User: The target is the flagella basal body P-ring formation protein FlgA, from Roseobacteraceae.

Target sequence: MFHNILIAVFMATPVWADGVVPTRTIRAAAIIQETDVILRADMKNSGYARLIDVVGQETRVVLYPGKPIGIDDIGPPAIVHRNQLVRISFSATGLQIVTEGRALERGAIGDLVRIMNLSSRATVFGQVQPDGSVKVSQ

Starting minibinder: SPMTVIVNRKQNRNFMELLKLIGGKIEVDVERVAPDPQGRPRWLVTVREDDPEHRRRIAEFIRAIEAEQAQ

Folding the sequences together gives this model.
């Protein structure tokens, strides 16, 4: 019993640093507000260590008070939302075509999301652009 | 009347995406044809569409493909 417990402890190397922790439970897909988080010193943390890197990010999972926010727990906020009308652009061979679609998925800049073209009802995949449009075809 | 174009793999992929964006009841037939001089595959794409606006967009894309091939 003790032998196996000691082996497990030594295999988990802690990282001691400042950590960003929630002050309350934060649901998934929420934007982290300044009042939602605080910085705590001298804690086991392999995730975020500065408030500036966390405030304004979007949660990917539920966050719990006092638990350090991990690298994969948050990310860029979605700028395309489910059911949102978006401009679809397609460019190939020097030709550009623009049409309109309805997003079937949420996505942040750079994400590949499914879009239903309004005129054809066909589903296409588009990459979210900084201006909120989606680009089809590489 | 049908519209046709011979395409390589990338052009075929792009043409199919364009047809999805145009929509409607576009009928498409794709038939492999003789390869290019480098042995790369090519296809004959045949499109049937009666809507004049859709035909104009498709014809514009076909002309762009043909211009690219002439380079």
């Amino acid at each position: 019993m003790f032998h196996n417990i000691l082996i497990a402890v030594f295999m988990a190397t802690p990282v001691w640093a400042d950590g960003v922790v929630p002050t309350r439970t934060i649901r998934a897909a929420a934007i982290i507000q300044e009042t939602d988080v605080i910085l705590r010193a001298d804690m086991k943390n392999s995730g975020y260590a500065r408030l500036i890197d966390v405030v304004g990010q979007e949660t990917r999972v539920v966050l719990y008070p006092g638990k350090p926010i991990g690298i994969d727990d948050i990310g860029p906020p979605a700028i395309v939302h489910r059911n949102q009308l978006v401009r679809i652009s397609f460019s190939a061979t020097g030709l550009q075509i623009v049409t309109e679609g309805r997003a079937l998925e949420r996505g942040a800049i750079g994400d590949l999301v499914r879009i239903m073209n309004l005129s054809s009802r066909a589903t296409v995949f588009g990459q979210v652009q900084p201006d909120g449009s989606v680009k089809v075809s590489q | 009347s049908p519209m046709t174009v011979i395409v390589n793999r990338k052009q075929n992929r792009n043409f199919m995406e364009l047809l999805k964006l145009i929509g409607g009841k576009i009928e498409v037939d794709v038939e492999r044809v003789a390869p290019d001089p480098q042995g790369r595959p090519r296809w004959l794409v045949t499109v049937r569409e009666d809507d004049p606006e859709h035909r104009r967009r498709i014809a514009e894309f076909i002309r762009a493909i043909e211009a690219e091939q002439a380079q």

All structures and binding outcomes here are computed predictions, not measurements. What does F61M do to the binder?

Reply: It is predicted to weaken binding. The binder's Phe61, in helix 2, rests against the target's Phe90, Ala92 and Leu95. With methionine there is no reliable pose, so a preference for the rigid ring is only an inference.

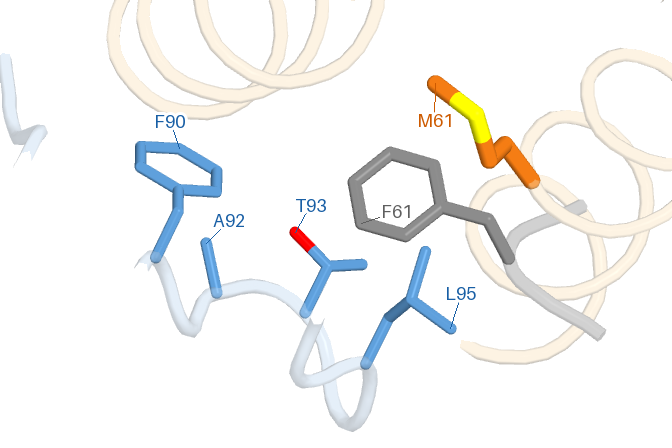
F61M near target Phe90, Ala92 and Leu95, with the old side chain gray, the new one orange and target residues blue. The close-ups each come from a single predicted structure, whose polar contacts are dashed; the discussion ignores those that don't recur across predictions.

User: What about G23W, A64S and E68H?

Reply: They underperform in silico. The binder's loop residue Gly23 originally grazes target Ser120, while its Ala64 and Glu68 brush target Thr93. The variant cannot be placed confidently, leaving the cause open.

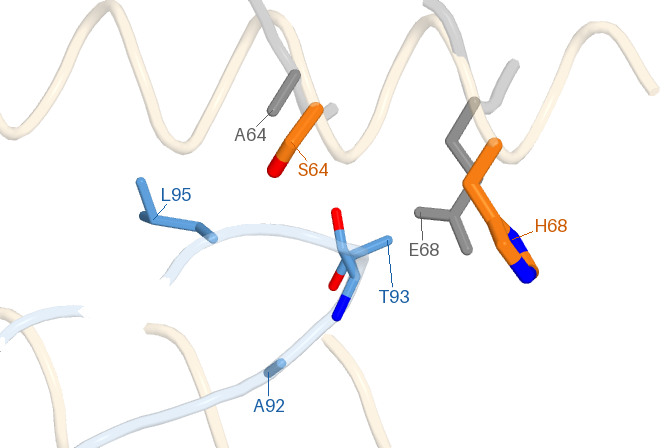
A64S and E68H near target Ala92, Thr93 and Leu95.

User: And L18F, K20R and F61I?

Reply: Predicted binding is about the same. In binder helix 1, Phe18 keeps leucine's contacts with target Phe90 and Ile97 and adds Ala92 and Leu95, perhaps compensating for Ile61, which retains only target Leu95. The binder's Arg20 trades packing against target Ala122 and Val124 for a hydrogen bond to the Thr123 backbone.

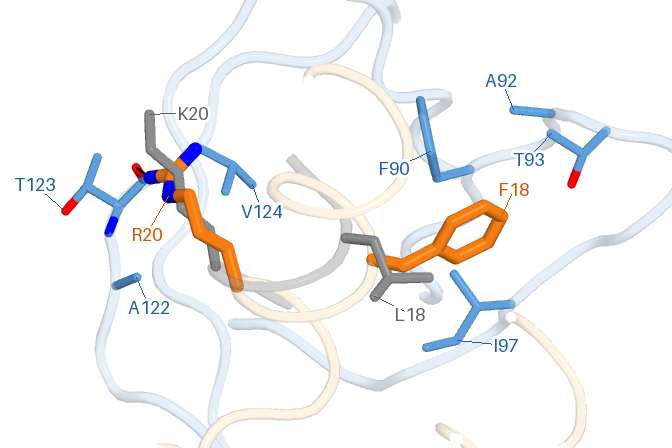
K20R and L18F with target Phe90, Ile97, Thr123 and Val124.

User: How do N14Y, E17D and E68D fare?

Reply: They make little difference in silico. The binder's Tyr14 keeps target Ala92 and reaches Ser137, while its shorter Asp17 still meets target Phe90 and Val136. Its Asp68 has no lasting contact.

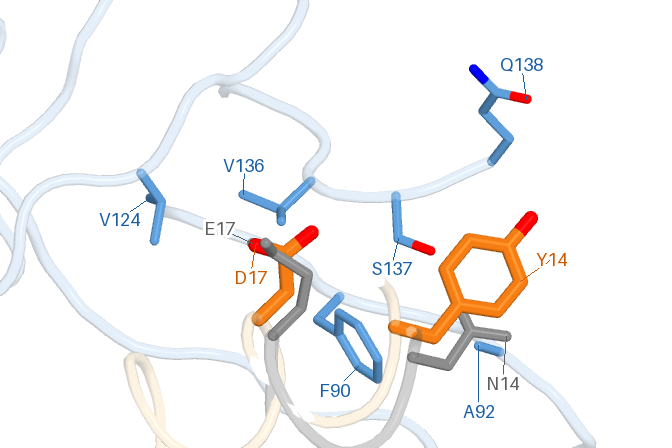
N14Y and E17D with target Phe90, Ala92, Val136 and Ser137.

User: What happens with E17R, L18Q and L21K?

Reply: The prediction is roughly unchanged, though no dependable pose emerges. The binder's Leu21 originally lies against the target's hydrophobic Ile88, Phe90 and Val124, so this tie is weak evidence that a charge belongs there.

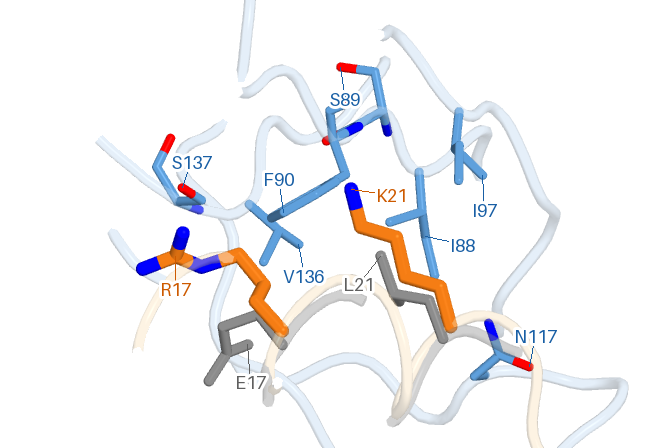
L21K and E17R overlaid on the earlier pose, near target Ile88, Phe90 and Val136.

User: And K20M, I22Y and G23Q?

Reply: These are predicted to destabilize the complex. The binder's Lys20 lies along target Ala122 and Val124 and makes a backbone hydrogen bond to Ser120, whereas its Ile22 and Gly23 only skim the target. The variant's placement is too uncertain to show what is lost.

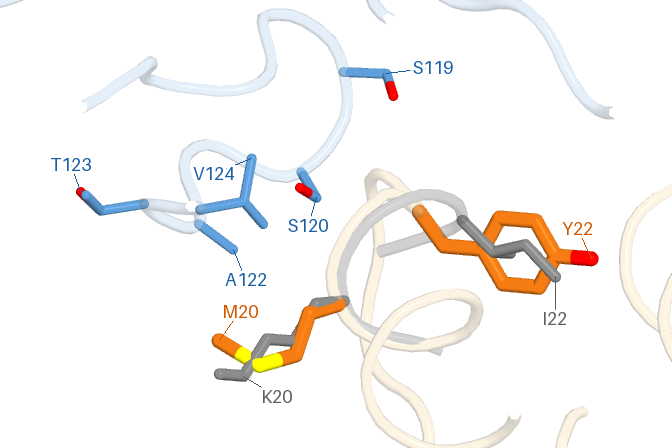
K20M and I22Y overlaid on the earlier pose, near target Ser120, Ala122 and Val124.

User: What do N14M, I22H and F61T give?

Reply: Weaker predicted binding. Small, polar threonine may cover the hydrophobic surface less well than the binder's Phe61, but with combined substitutions and no trustworthy pose, that is conjecture.

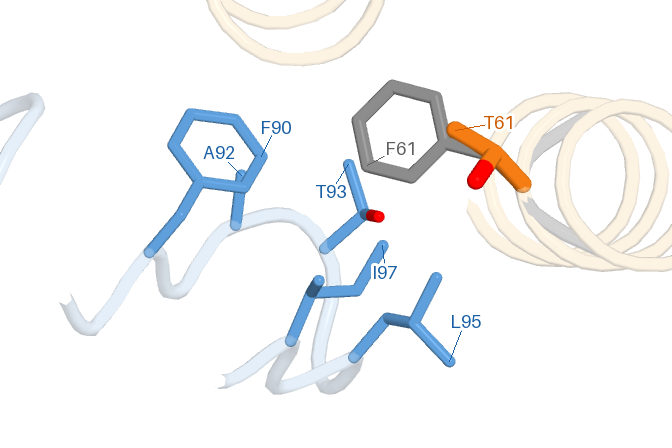
F61T overlaid on the earlier pose, near target Phe90, Ala92 and Leu95.

User: How about A64Y alone?

Reply: It underperforms in silico. The binder's Ala64, in helix 2, just reaches target Thr93. Tyrosine may be too bulky beside that loop, although no settled pose confirms it.

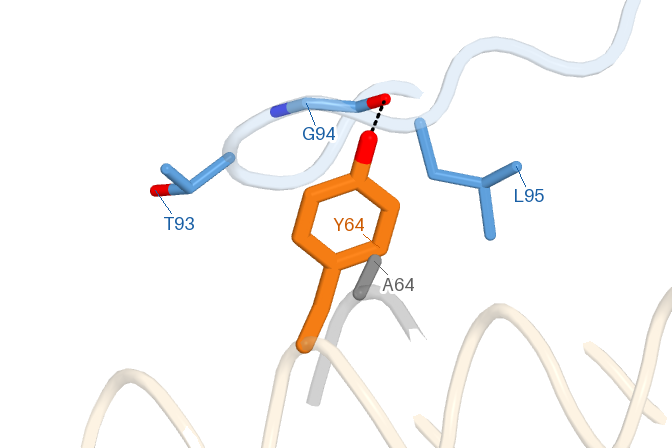
A64Y beside target Thr93, Gly94 and Leu95.

User: And G23R, E60F and F61T?

Reply: The set is predicted to destabilize the complex. The binder's Glu60 and Phe61 both lean on target Leu95, and replacing them may disturb that fit. The new contacts are unresolved.

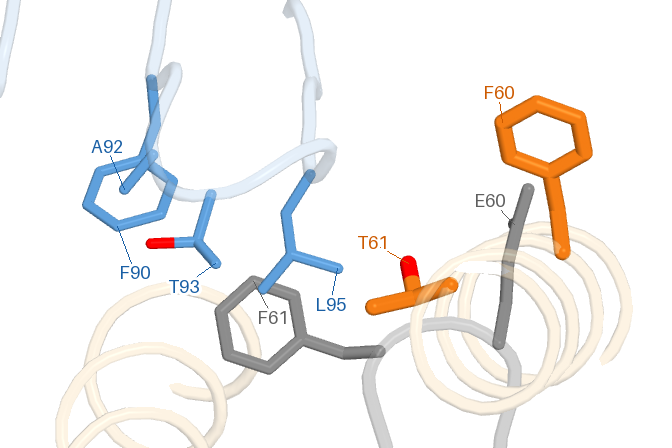
F61T and E60F near target Phe90, Ala92 and Leu95.

User: What does N14D do?

Reply: It leaves predicted binding about level. The binder's Asp14 touches target Ala92 as the similarly sized asparagine does, with no evident benefit from the charge.

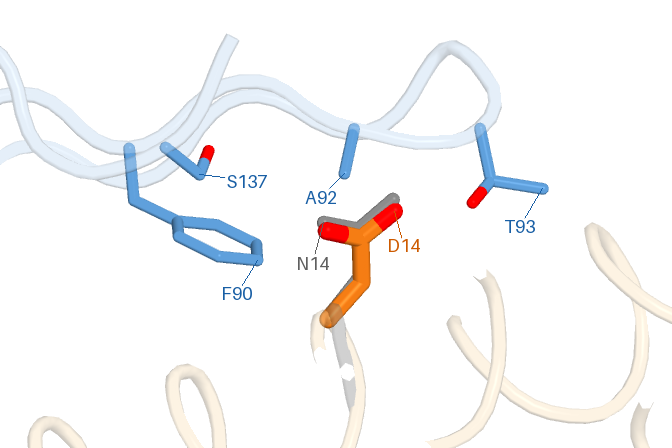
N14D near target Phe90 and Ala92.

User: What about L21H, E60L and E68T?

Reply: They are predicted to weaken binding. Polar histidine may suit the hydrophobic surroundings of binder Leu21 poorly, yet the set containing Lys21 ties, and neither has a reliable pose. The starting sequence remains the best design so far.

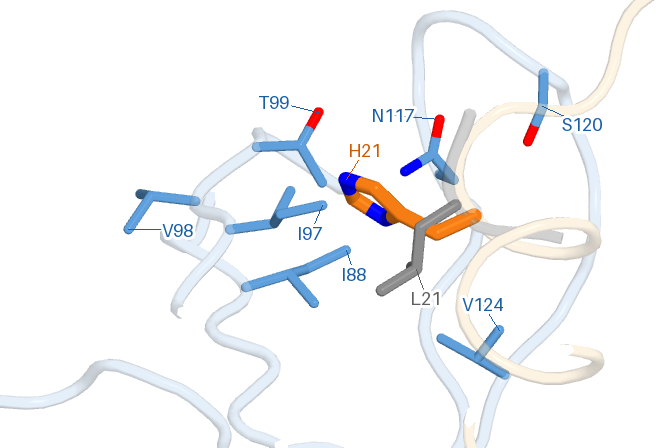
L21H overlaid on the earlier pose, near target Ile88, Ile97 and Val124.

User: And L18A?

Reply: It is predicted to strengthen binding greatly and becomes the best design so far. Unlike leucine, the binder's Ala18 only grazes target Phe90 and Ile97. However, its Leu21 and Phe61 now reach target Ile97, and its Arg13 meets target Gln138. Trimming this side chain may let the surrounding residues settle closer.

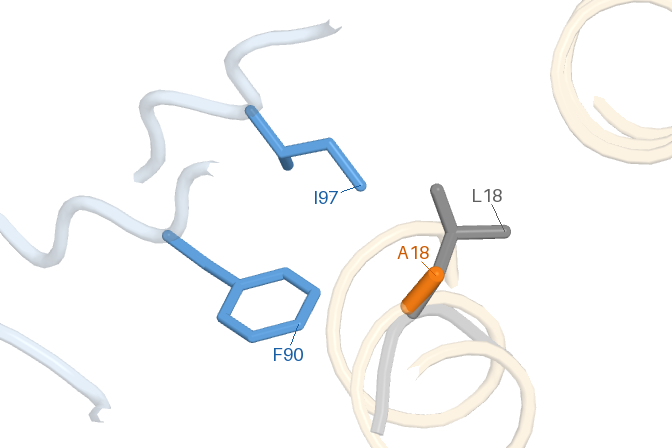
L18A beside target Phe90 and Ile97.

User: What does E17N do on that background?

Reply: It outperforms in silico and is carried forward. The binder's Asn17 keeps target Phe90 and Val136, and its Lys20 gains a backbone hydrogen bond to target Asn117, although its Phe61 loses target Ile97. A neutral side chain may sit more comfortably than glutamate against these nonpolar residues.

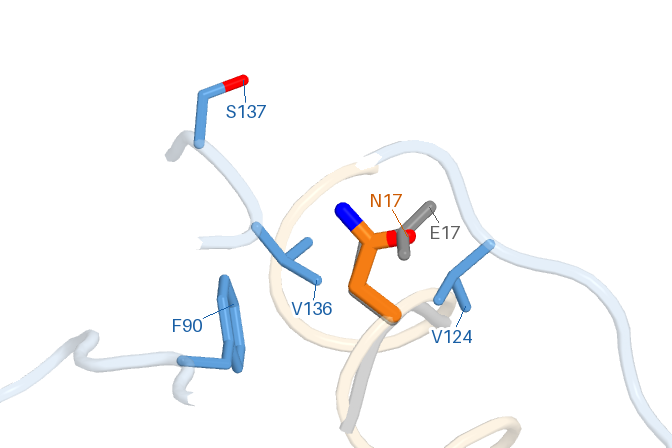
E17N near target Phe90 and Val136.

User: How does I22W fare?

Reply: Predicted binding hardly moves, so it is not kept. Where the binder's Ile22 brushes target Ile97, tryptophan packs against both Leu95 and Ile97. Binder Glu68 also gains target Thr93, but losses may offset this: binder Glu60 and Ala64 leave target Leu95, and binder Asn14 leaves target Gln138.

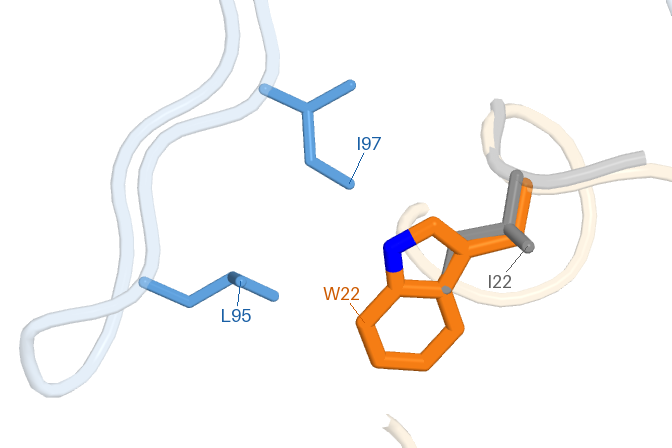
I22W beside target Leu95 and Ile97.

User: What about M3L, N14D and I22W together?

Reply: They are predicted to stabilize the complex, and all are kept. The binder's Trp22 covers target Leu95 and Ile97, its Asp14 keeps target Phe90 and Ala92 but loses Gln138, and its strand position 3 still has no steady contact. Binder Asn17 gains a hydrogen bond to the backbone of target Gln138, while binder Lys20 loses its bond to target Asn117. N14D and I22W are each neutral in earlier rounds and M3L never appears alone, so none can take the credit.

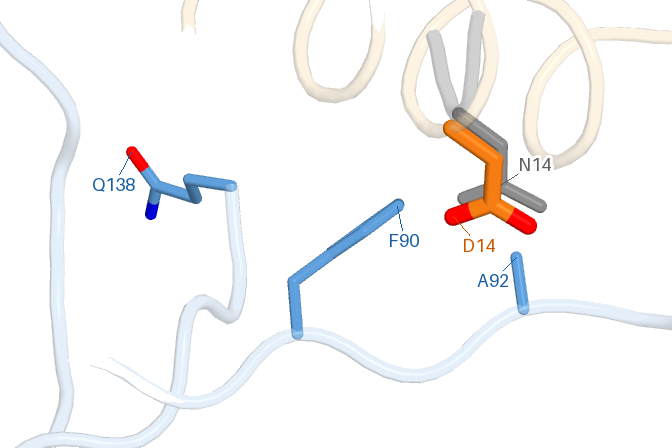
N14D with target Phe90, Ala92 and Gln138.

User: And R13F, A18M and F61L?

Reply: They underperform by a wide margin in silico. The binder's Phe13 adds target Ser137, and its Met18 presses against target Phe90, Ala92, Leu95 and Ile97. Meanwhile its Leu61 loses target Ala92, and its Trp22 loses target Leu95. Refilling position 18 may displace neighbors, though this round does not isolate that effect.

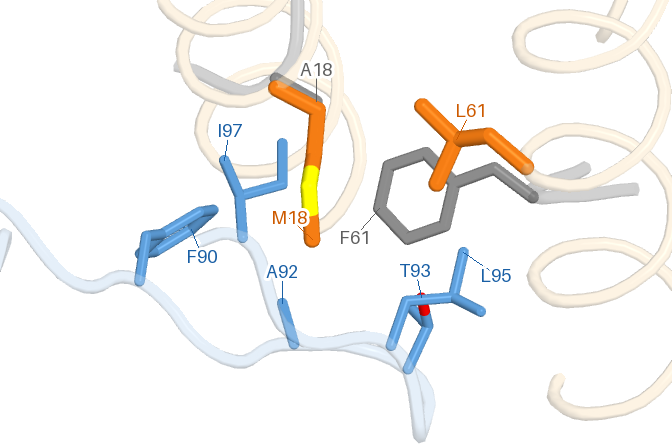
A18M and F61L with target Phe90, Ala92, Leu95 and Ile97.

User: What does N17I do?

Reply: It is about even in silico and is not adopted. The binder's Ile17 keeps target Phe90 and Val136 and replaces the hydrogen bond to Gln138 with packing, plausibly a fair exchange.

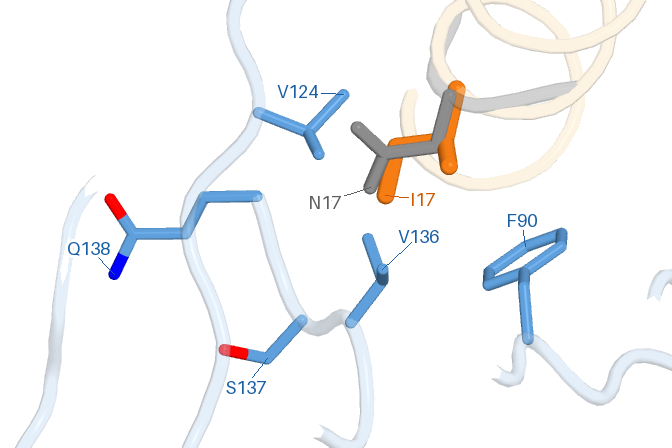
N17I near target Phe90, Val136 and Gln138.

User: And K20Q?

Reply: It is predicted to weaken binding. The binder's Gln20 preserves the backbone hydrogen bond to target Ser120 and the contact with Val124, but loses Ala122. Lysine's longer aliphatic stem, or its charge, may matter here.

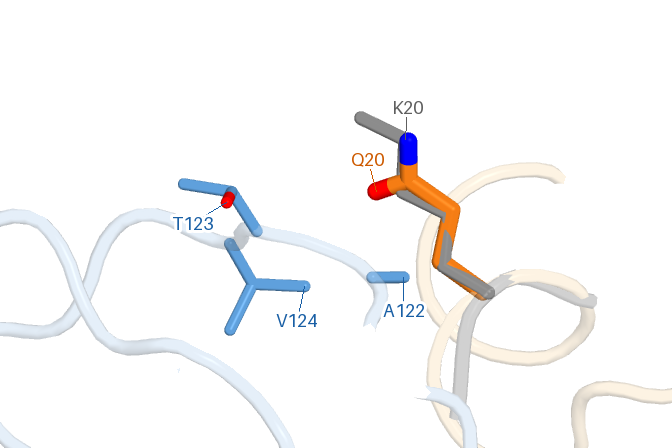
K20Q beside target Ala122, Thr123 and Val124.

User: Which design is best overall, and what does this target want?

Reply: The design carrying M3L, N14D, E17N, L18A and I22W, which far outperforms the start in silico and has a confidently modelled interface.

Final sequence: SPLTVIVNRKQNRDFMNALKLWGGKIEVDVERVAPDPQGRPRWLVTVREDDPEHRRRIAEFIRAIEAEQAQ

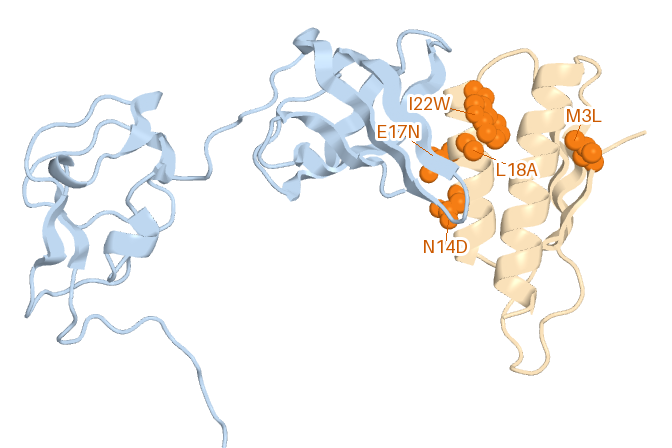
The final complex, with the target pale blue, the binder pale orange and side chains that differ from the start as orange spheres.

The predictions favor hydrophobic coverage of the target's strands around Phe90, Leu95, Ile97 and Val124, supplied by the binder's Leu21, Trp22 and Phe61. The clearest gain comes from a small alanine at binder position 18, which appears to leave its neighbors room.

Elsewhere on the binder, they favor a neutral asparagine or isoleucine at 17, and lysine at 20, lying along target Ala122 and Val124. Backbone hydrogen bonds from binder positions 20 and 21 reach target Ser120 and Asn117, while position 14 seems tolerant.

They disfavor methionine at 61, tyrosine at 64 and glutamine at 20, each of which underperforms alone. Adding bulk at 18 also looks risky, since a side chain that touches more of the target does not necessarily improve predicted binding.